User: My target is a VRR-NUC domain-containing protein from metagenomes: MKRKDRFKIRITENNVKRLVKDYLDIKGYFHFPITQGLGAYKGIPDRIAVKNGKTIYIEVKKPGGKQSEHQIKFQVDLERAGGEYILITCFEDLINKII

My starting minibinder has 94 residues: MSAKERRNYERMIEDVQMAIQLLQTAKRMGANLKEVARFAAQVLKNTAKKLRDAREVIAIVDDLEEKFLRNPGGLEELIEGLEELLERLQRVVQ

The predicted pose of the binder on its target:
Amino acid sequence: MKRKDRFKIRITENNVKRLVKDYLDIKGYFHFPITQGLGAYKGIPDRIAVKNGKTIYIEVKKPGGKQSEHQIKFQVDLERAGGEYILITCFEDLINKII
Amino acid sequence: MSAKERRNYERMIEDVQMAIQLLQTAKRMGANLKEVARFAAQVLKNTAKKLRDAREVIAIVDDLEEKFLRNPGGLEELIEGLEELLERLQRVVQ
Repeated sequence: MKRKDRFKIRITENNVKRLVKDYLDIKGYFHFPITQGLGAYKGIPDRIAVKNGKTIYIEVKKPGGKQSEHQIKFQVDLERAGGEYILITCFEDLINKII
Repeated sequence: MSAKERRNYERMIEDVQMAIQLLQTAKRMGANLKEVARFAAQVLKNTAKKLRDAREVIAIVDDLEEKFLRNPGGLEELIEGLEELLERLQRVVQ
């Protein structure tokens, strides 16, 4: 119970992104970031991961972070088309949502 | 110490802190502690490769992982070992 505060870290979005990358590597996914450029589709997520023929679209936020309006619309449109969208804000999301 | 070298140690410090929190979260949630420990150890060893004393740090992480996998009831010992590693790393960047 009495872990000293000096060992705690406030988890940033970049910390979660690194966890996602490392987790996908260890779990054997083929994955890559989506690099946005001029004309990129609005709300496009951070990363695509593929394993065993299944493709998932991964959006990363820090704990307590929320999707933008464009990101919500992207998720709705993708899911209506039969795609799989996963929002990750913490390690629990990773182990529960990405097997 | 160069700016790049300092950043490597600071990244390692963050990863050790994250590993401790991952293990504590996994215990609280009843997750597979062996799987989480293996994941955490792999992350730490990957990050440690860029350190001046990479070989020594990797050996410490390997030893902590091996001891825990042999005796998974010893989560507190694993966390204590990670805290000792954290303190060692923090002293390097001071």

How does it sit?

Reply: All structures and outcomes here are computed, with no binder made or measured. On binder helix 1, Met18 and Leu22 meet target Leu19, while Asp15 pairs with target Arg18. Helix 2 sets Phe39 against target Leu19, Tyr23, Ile26 and Phe91. On helix 4, Glu76 and Glu83 form salt bridges with target Arg3, Glu87 pairs with target Arg6, and Leu86 rests on target Phe7.

User: I only have budget for binder swaps that improve binding. Does glutamate 76 to aspartate with glutamate 87 to aspartate qualify?

Reply: It doesn't; predicted binding is about flat. Both acids get shorter: Asp76 loses target Arg3, while Asp87 keeps target Arg6 but leaves Phe7. Those lost contacts seem dispensable. The start remains the working design.

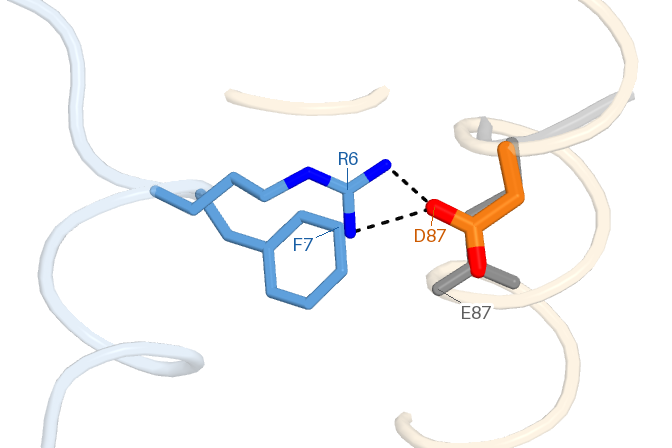
Glutamate 87 to aspartate, with the old side chain gray, the new one orange, and target Arg6 and Phe7 blue. Here and below, any dashes link polar atoms that lie close in one sampled model; some don't hold up in repeat predictions, and the text doesn't count them.

User: Before I order glutamate 14 to phenylalanine with alanine 31 to lysine, does that hurt binding?

Reply: No, it's predicted to help, and becomes the working design. Phe14 trades a hydrogen bond to target Asn15 for packing against Ile9 and Asn15. In the binder's loop, Lys31 has no stable partner, but neighboring Asn32 gains target Ile95. This trial alone can't credit either swap.

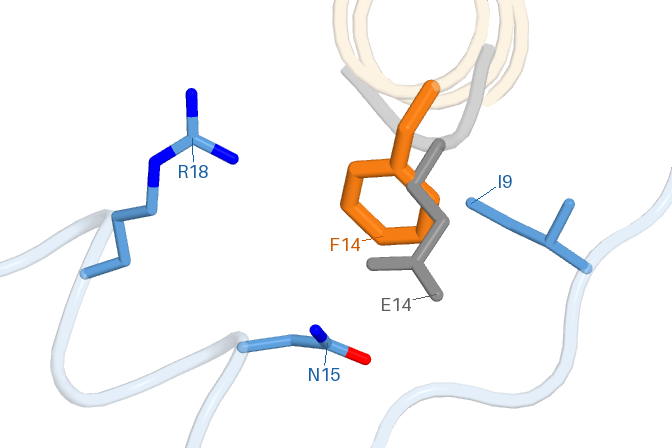
Glutamate 14 to phenylalanine, near target Ile9, Asn15 and Arg18.

User: Glutamate 83 to aspartate with glutamate 87 to lysine: keep or toss?

Reply: Toss; modelled binding worsens. The salt bridges to target Arg3 and Arg6 both go, as does position 83's contact with target Phe7. Aspartate probably falls short, and lysine brings the same charge as the arginines.

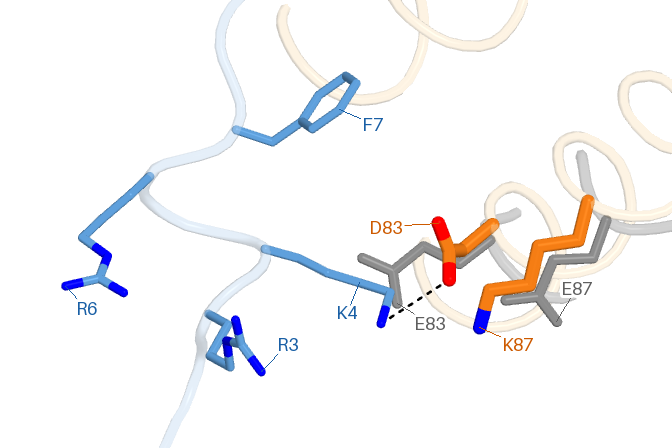
Glutamate 83 to aspartate and glutamate 87 to lysine, with target Arg3, Lys4, Arg6 and Phe7.

User: Does leucine 86 to lysine qualify for my budget?

Reply: It doesn't; predicted binding goes down. Lysine gives up leucine's contact with target Phe7, the binder shifts, and its Glu83 loses target Arg3. A charged tip is probably a poor partner for this nonpolar spot.

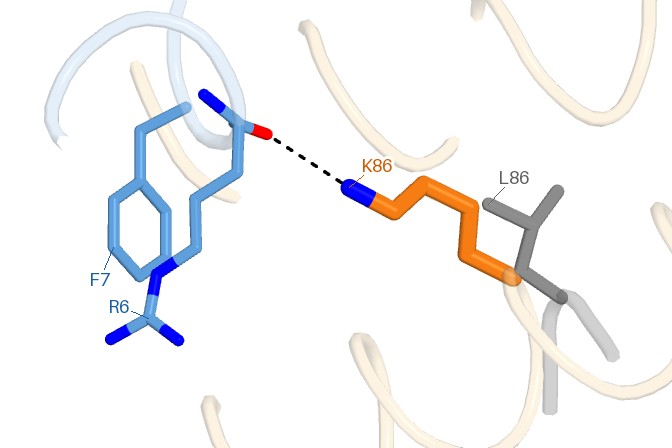
Leucine 86 to lysine, beside target Arg6 and Phe7.

User: Would glutamate 80 to tryptophan with glutamate 83 to arginine hurt?

Reply: Yes, predicted binding suffers badly. Binder Glu80 only grazes target Arg3, but Glu83 pairs with it, and the variant has no reliable placement. Arginine facing arginine may repel, though tryptophan's bulk could also matter.

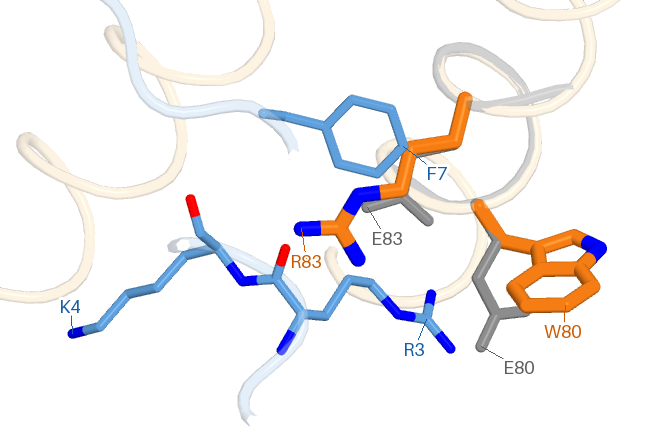
Glutamate 80 to tryptophan and glutamate 83 to arginine, overlaid on the earlier pose by target Arg3, Lys4 and Phe7.

User: Aspartate 15 to valine with glutamate 80 to leucine: keep or toss?

Reply: Toss; computed binding is far worse, and the binder's position becomes uncertain. Valine cannot replace aspartate's salt bridge to target Arg18, a plausible cause, but the leucine may share the blame.

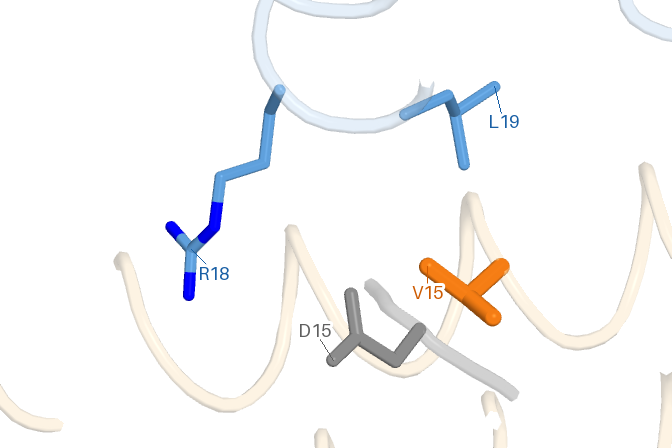
Aspartate 15 to valine, near target Arg18 and Leu19.

User: Is glutamate 35 to glutamine with leucine 86 to glutamine worth funding?

Reply: No; predicted binding drops sharply, with no dependable arrangement of the complex. In the working design, Glu35 lies against target Ile95 and Leu86 against target Phe7. A polar amide may cover that ring poorly, though this trial doesn't separate the swaps.

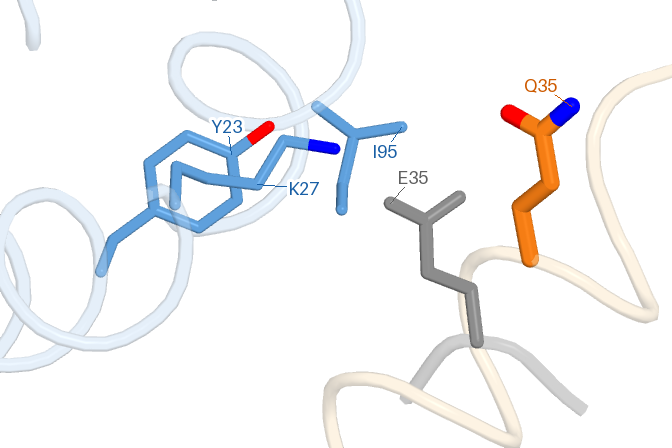
Glutamate 35 to glutamine, with target Tyr23, Lys27 and Ile95.

User: Before glutamate 83 to lysine goes on the order sheet, does it hurt?

Reply: Yes, binding is expected to suffer. Lysine still touches target Phe7 but loses the bridge to Arg3, and binder Met18 slips off target Ile9 and Ile11. Packing alone seems insufficient at 83, where the negative charge apparently counts.

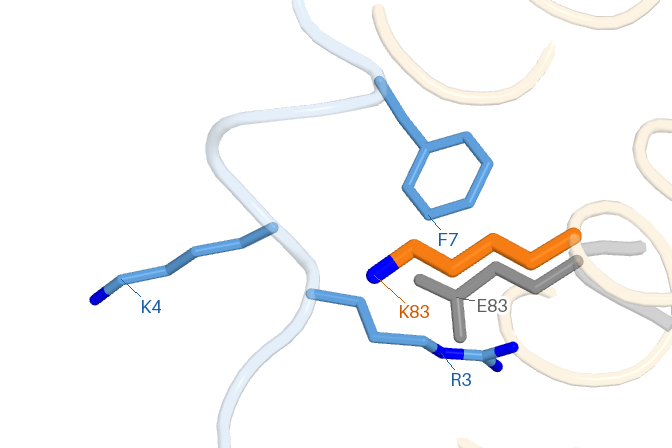
Glutamate 83 to lysine, beside target Arg3, Lys4 and Phe7.

User: Lysine 31 to phenylalanine: keep or toss?

Reply: Toss; predicted binding worsens. Unlike lysine, the ring settles against target Glu92, Ile95 and Asn96. However, binder Met29, Asn32 and Val43 lose target Glu92, Ile95 and Asp22, respectively. The new packing may cost more than it adds.

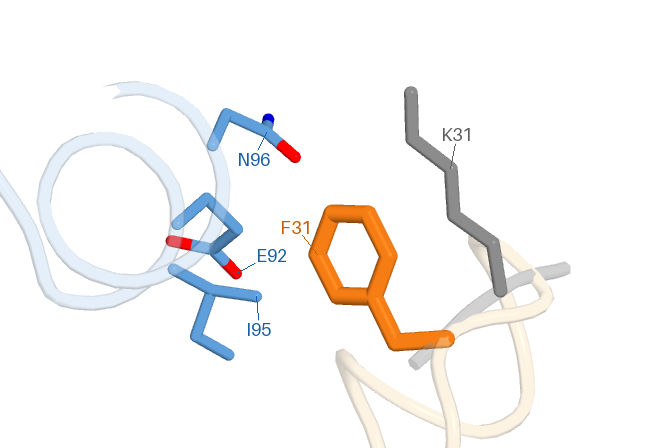
Lysine 31 to phenylalanine, near target Glu92, Ile95 and Asn96.

User: Does glutamine 24 to proline qualify?

Reply: It doesn't; modelled binding falls steeply. Gln24 touches target Lys4, whereas the variant can't be placed with confidence. Proline lacks the backbone hydrogen that helices use for bonding, so it probably disrupts helix 1.

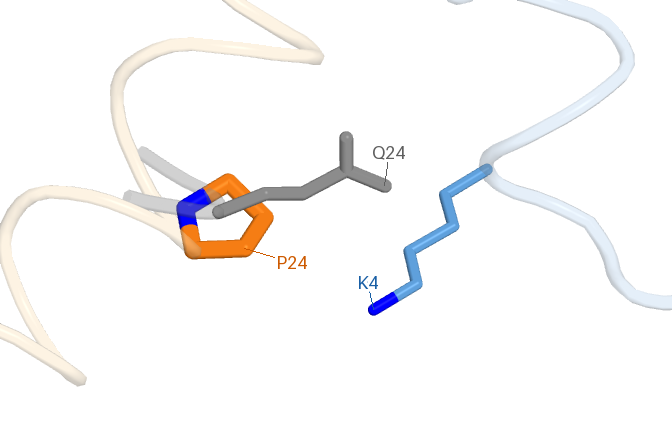
Glutamine 24 to proline, overlaid on the earlier pose beside target Lys4.

User: Is there harm in methionine 29 to isoleucine with glutamate 83 to arginine?

Reply: Yes, predicted binding suffers greatly, and no trustworthy pose emerges. Arginine again replaces the acid facing target Arg3, while branched isoleucine may not reproduce methionine's contact with target Glu92. Either could contribute.

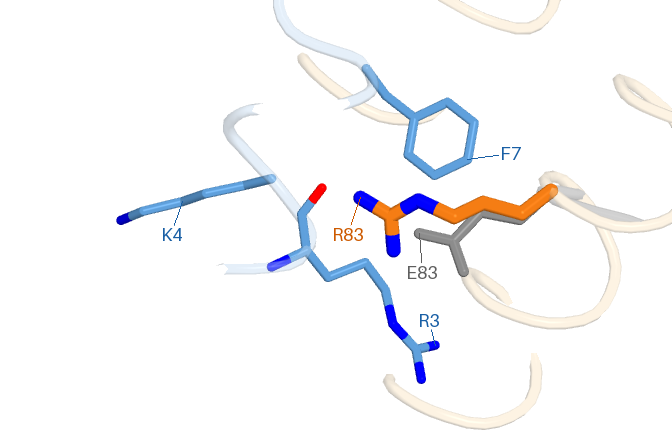
Glutamate 83 to arginine, overlaid on the earlier pose with target Arg3, Lys4 and Phe7.

User: Arginine 11 to leucine with glutamine 21 to leucine: keep or toss?

Reply: Toss; computed binding worsens. Leu11 still touches target Arg18 and removes a nearby like charge. But Leu21 loses glutamine's hydrogen bond to the target's Ile9 backbone and only brushes Ile11, which may outweigh that relief.

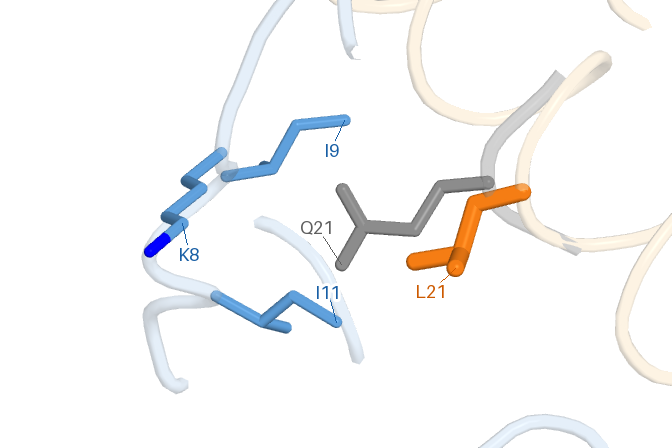
Glutamine 21 to leucine, near target Lys8, Ile9 and Ile11.

User: Does leucine 86 to methionine earn a place in the budget?

Reply: It doesn't; predicted binding goes down. Methionine still meets target Phe7, but binder Glu83 packs less and Glu87 loses its bridge to target Arg6. Leucine's shape may matter as well as its nonpolar character.

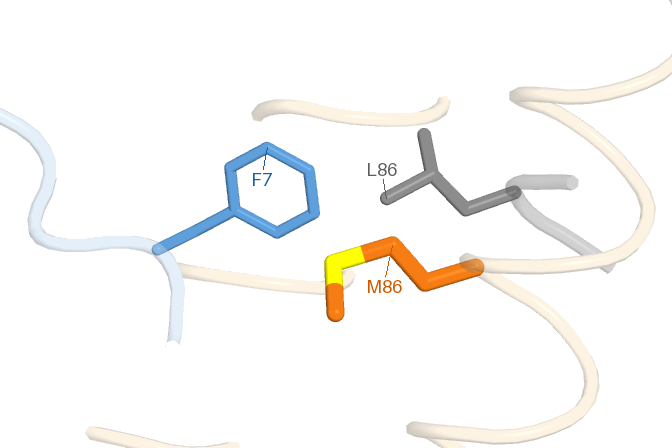
Leucine 86 to methionine, beside target Phe7.

User: Before I order phenylalanine 14 to glutamate, does going back hurt?

Reply: No, it actually helps in the prediction, and becomes the working design. Glu14 gives up packing against target Ile9 and Asn15 for a salt bridge to Arg18, plausibly a better trade. Only Lys31 now differs from the start, so it earns the earlier credit, though its own contacts don't explain why.

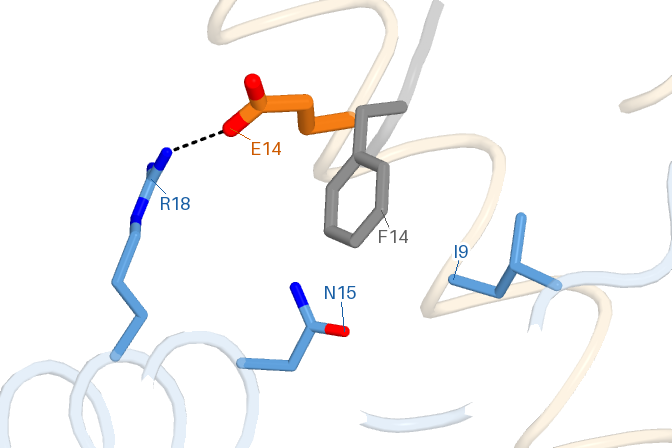
Phenylalanine 14 to glutamate, with target Ile9, Asn15 and Arg18.

User: Glutamate 14 to asparagine with aspartate 15 to alanine: keep or toss?

Reply: Toss; expected binding is much worse, with no convincing placement. Both acids pair with target Arg18 in the working design, and removing them together probably leaves it poorly partnered.

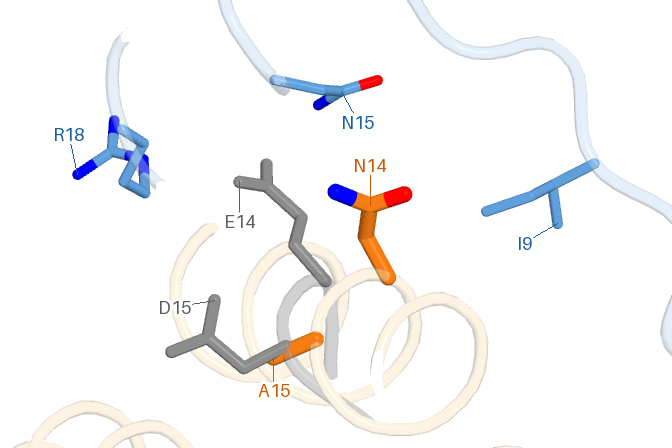
Glutamate 14 to asparagine and aspartate 15 to alanine, near target Ile9, Asn15 and Arg18.

User: Does aspartate 15 to threonine with glutamine 24 to glutamate qualify?

Reply: It qualifies; predicted binding rises greatly, making this the working design. Thr15 replaces the salt bridge to target Arg18 with a hydrogen bond and packing, and removes a negative charge near target Asp22. Position 24, previously without a steady partner, just grazes target Lys8.

The binder shifts: its Glu14 moves from target Arg18 to Asn15, and its Met18 gains target Arg18 and Phe91 while leaving Ile11. Less repulsion may explain the gain, but neither swap is tried alone.

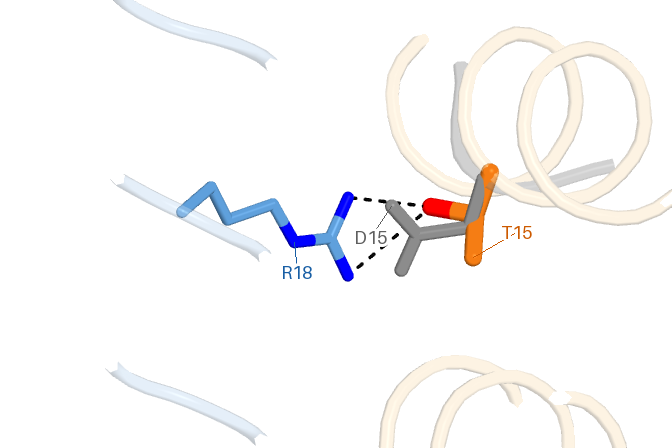
Aspartate 15 to threonine, beside target Arg18.

User: Which design comes out best overall?

Reply: That one, predicted to bind far better than the start. It carries alanine 31 to lysine, aspartate 15 to threonine and glutamine 24 to glutamate: MSAKERRNYERMIETVQMAIQLLETAKRMGKNLKEVARFAAQVLKNTAKKLRDAREVIAIVDDLEEKFLRNPGGLEELIEGLEELLERLQRVVQ

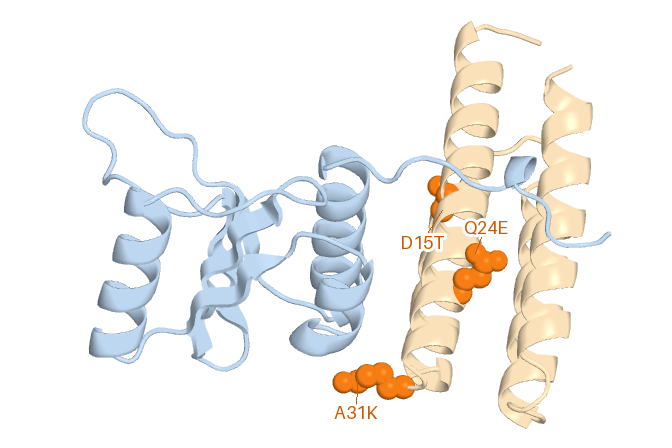
The final complex, with the target pale blue, the binder pale orange, and side chains that differ from the start as orange spheres.

User: What does this target want from a binder?

Reply: The predictions favor a nonpolar center with well-matched polar edges. Binder Met18, Leu22 and Phe39 cover the target patch around Leu19, Tyr23 and Phe91, though no trial varies them. On helix 4, they favor leucine at 86 against target Phe7, glutamate at 83 for target Arg3, and probably an acid at 87 for target Arg6.

On helix 1, they favor glutamate over phenylalanine at 14. Paired swaps suggest hydrogen bonding from Thr15 to target Arg18 and from Gln21 to the target's Ile9 backbone. At loop position 31, lysine beats alanine and phenylalanine, and in the final complex it hydrogen bonds to target Asn96.

They argue against positive charges facing target Arg3 and Arg6, proline within helix 1, stripping target Arg18 of polar partners, and adding aromatic bulk simply to gain contacts.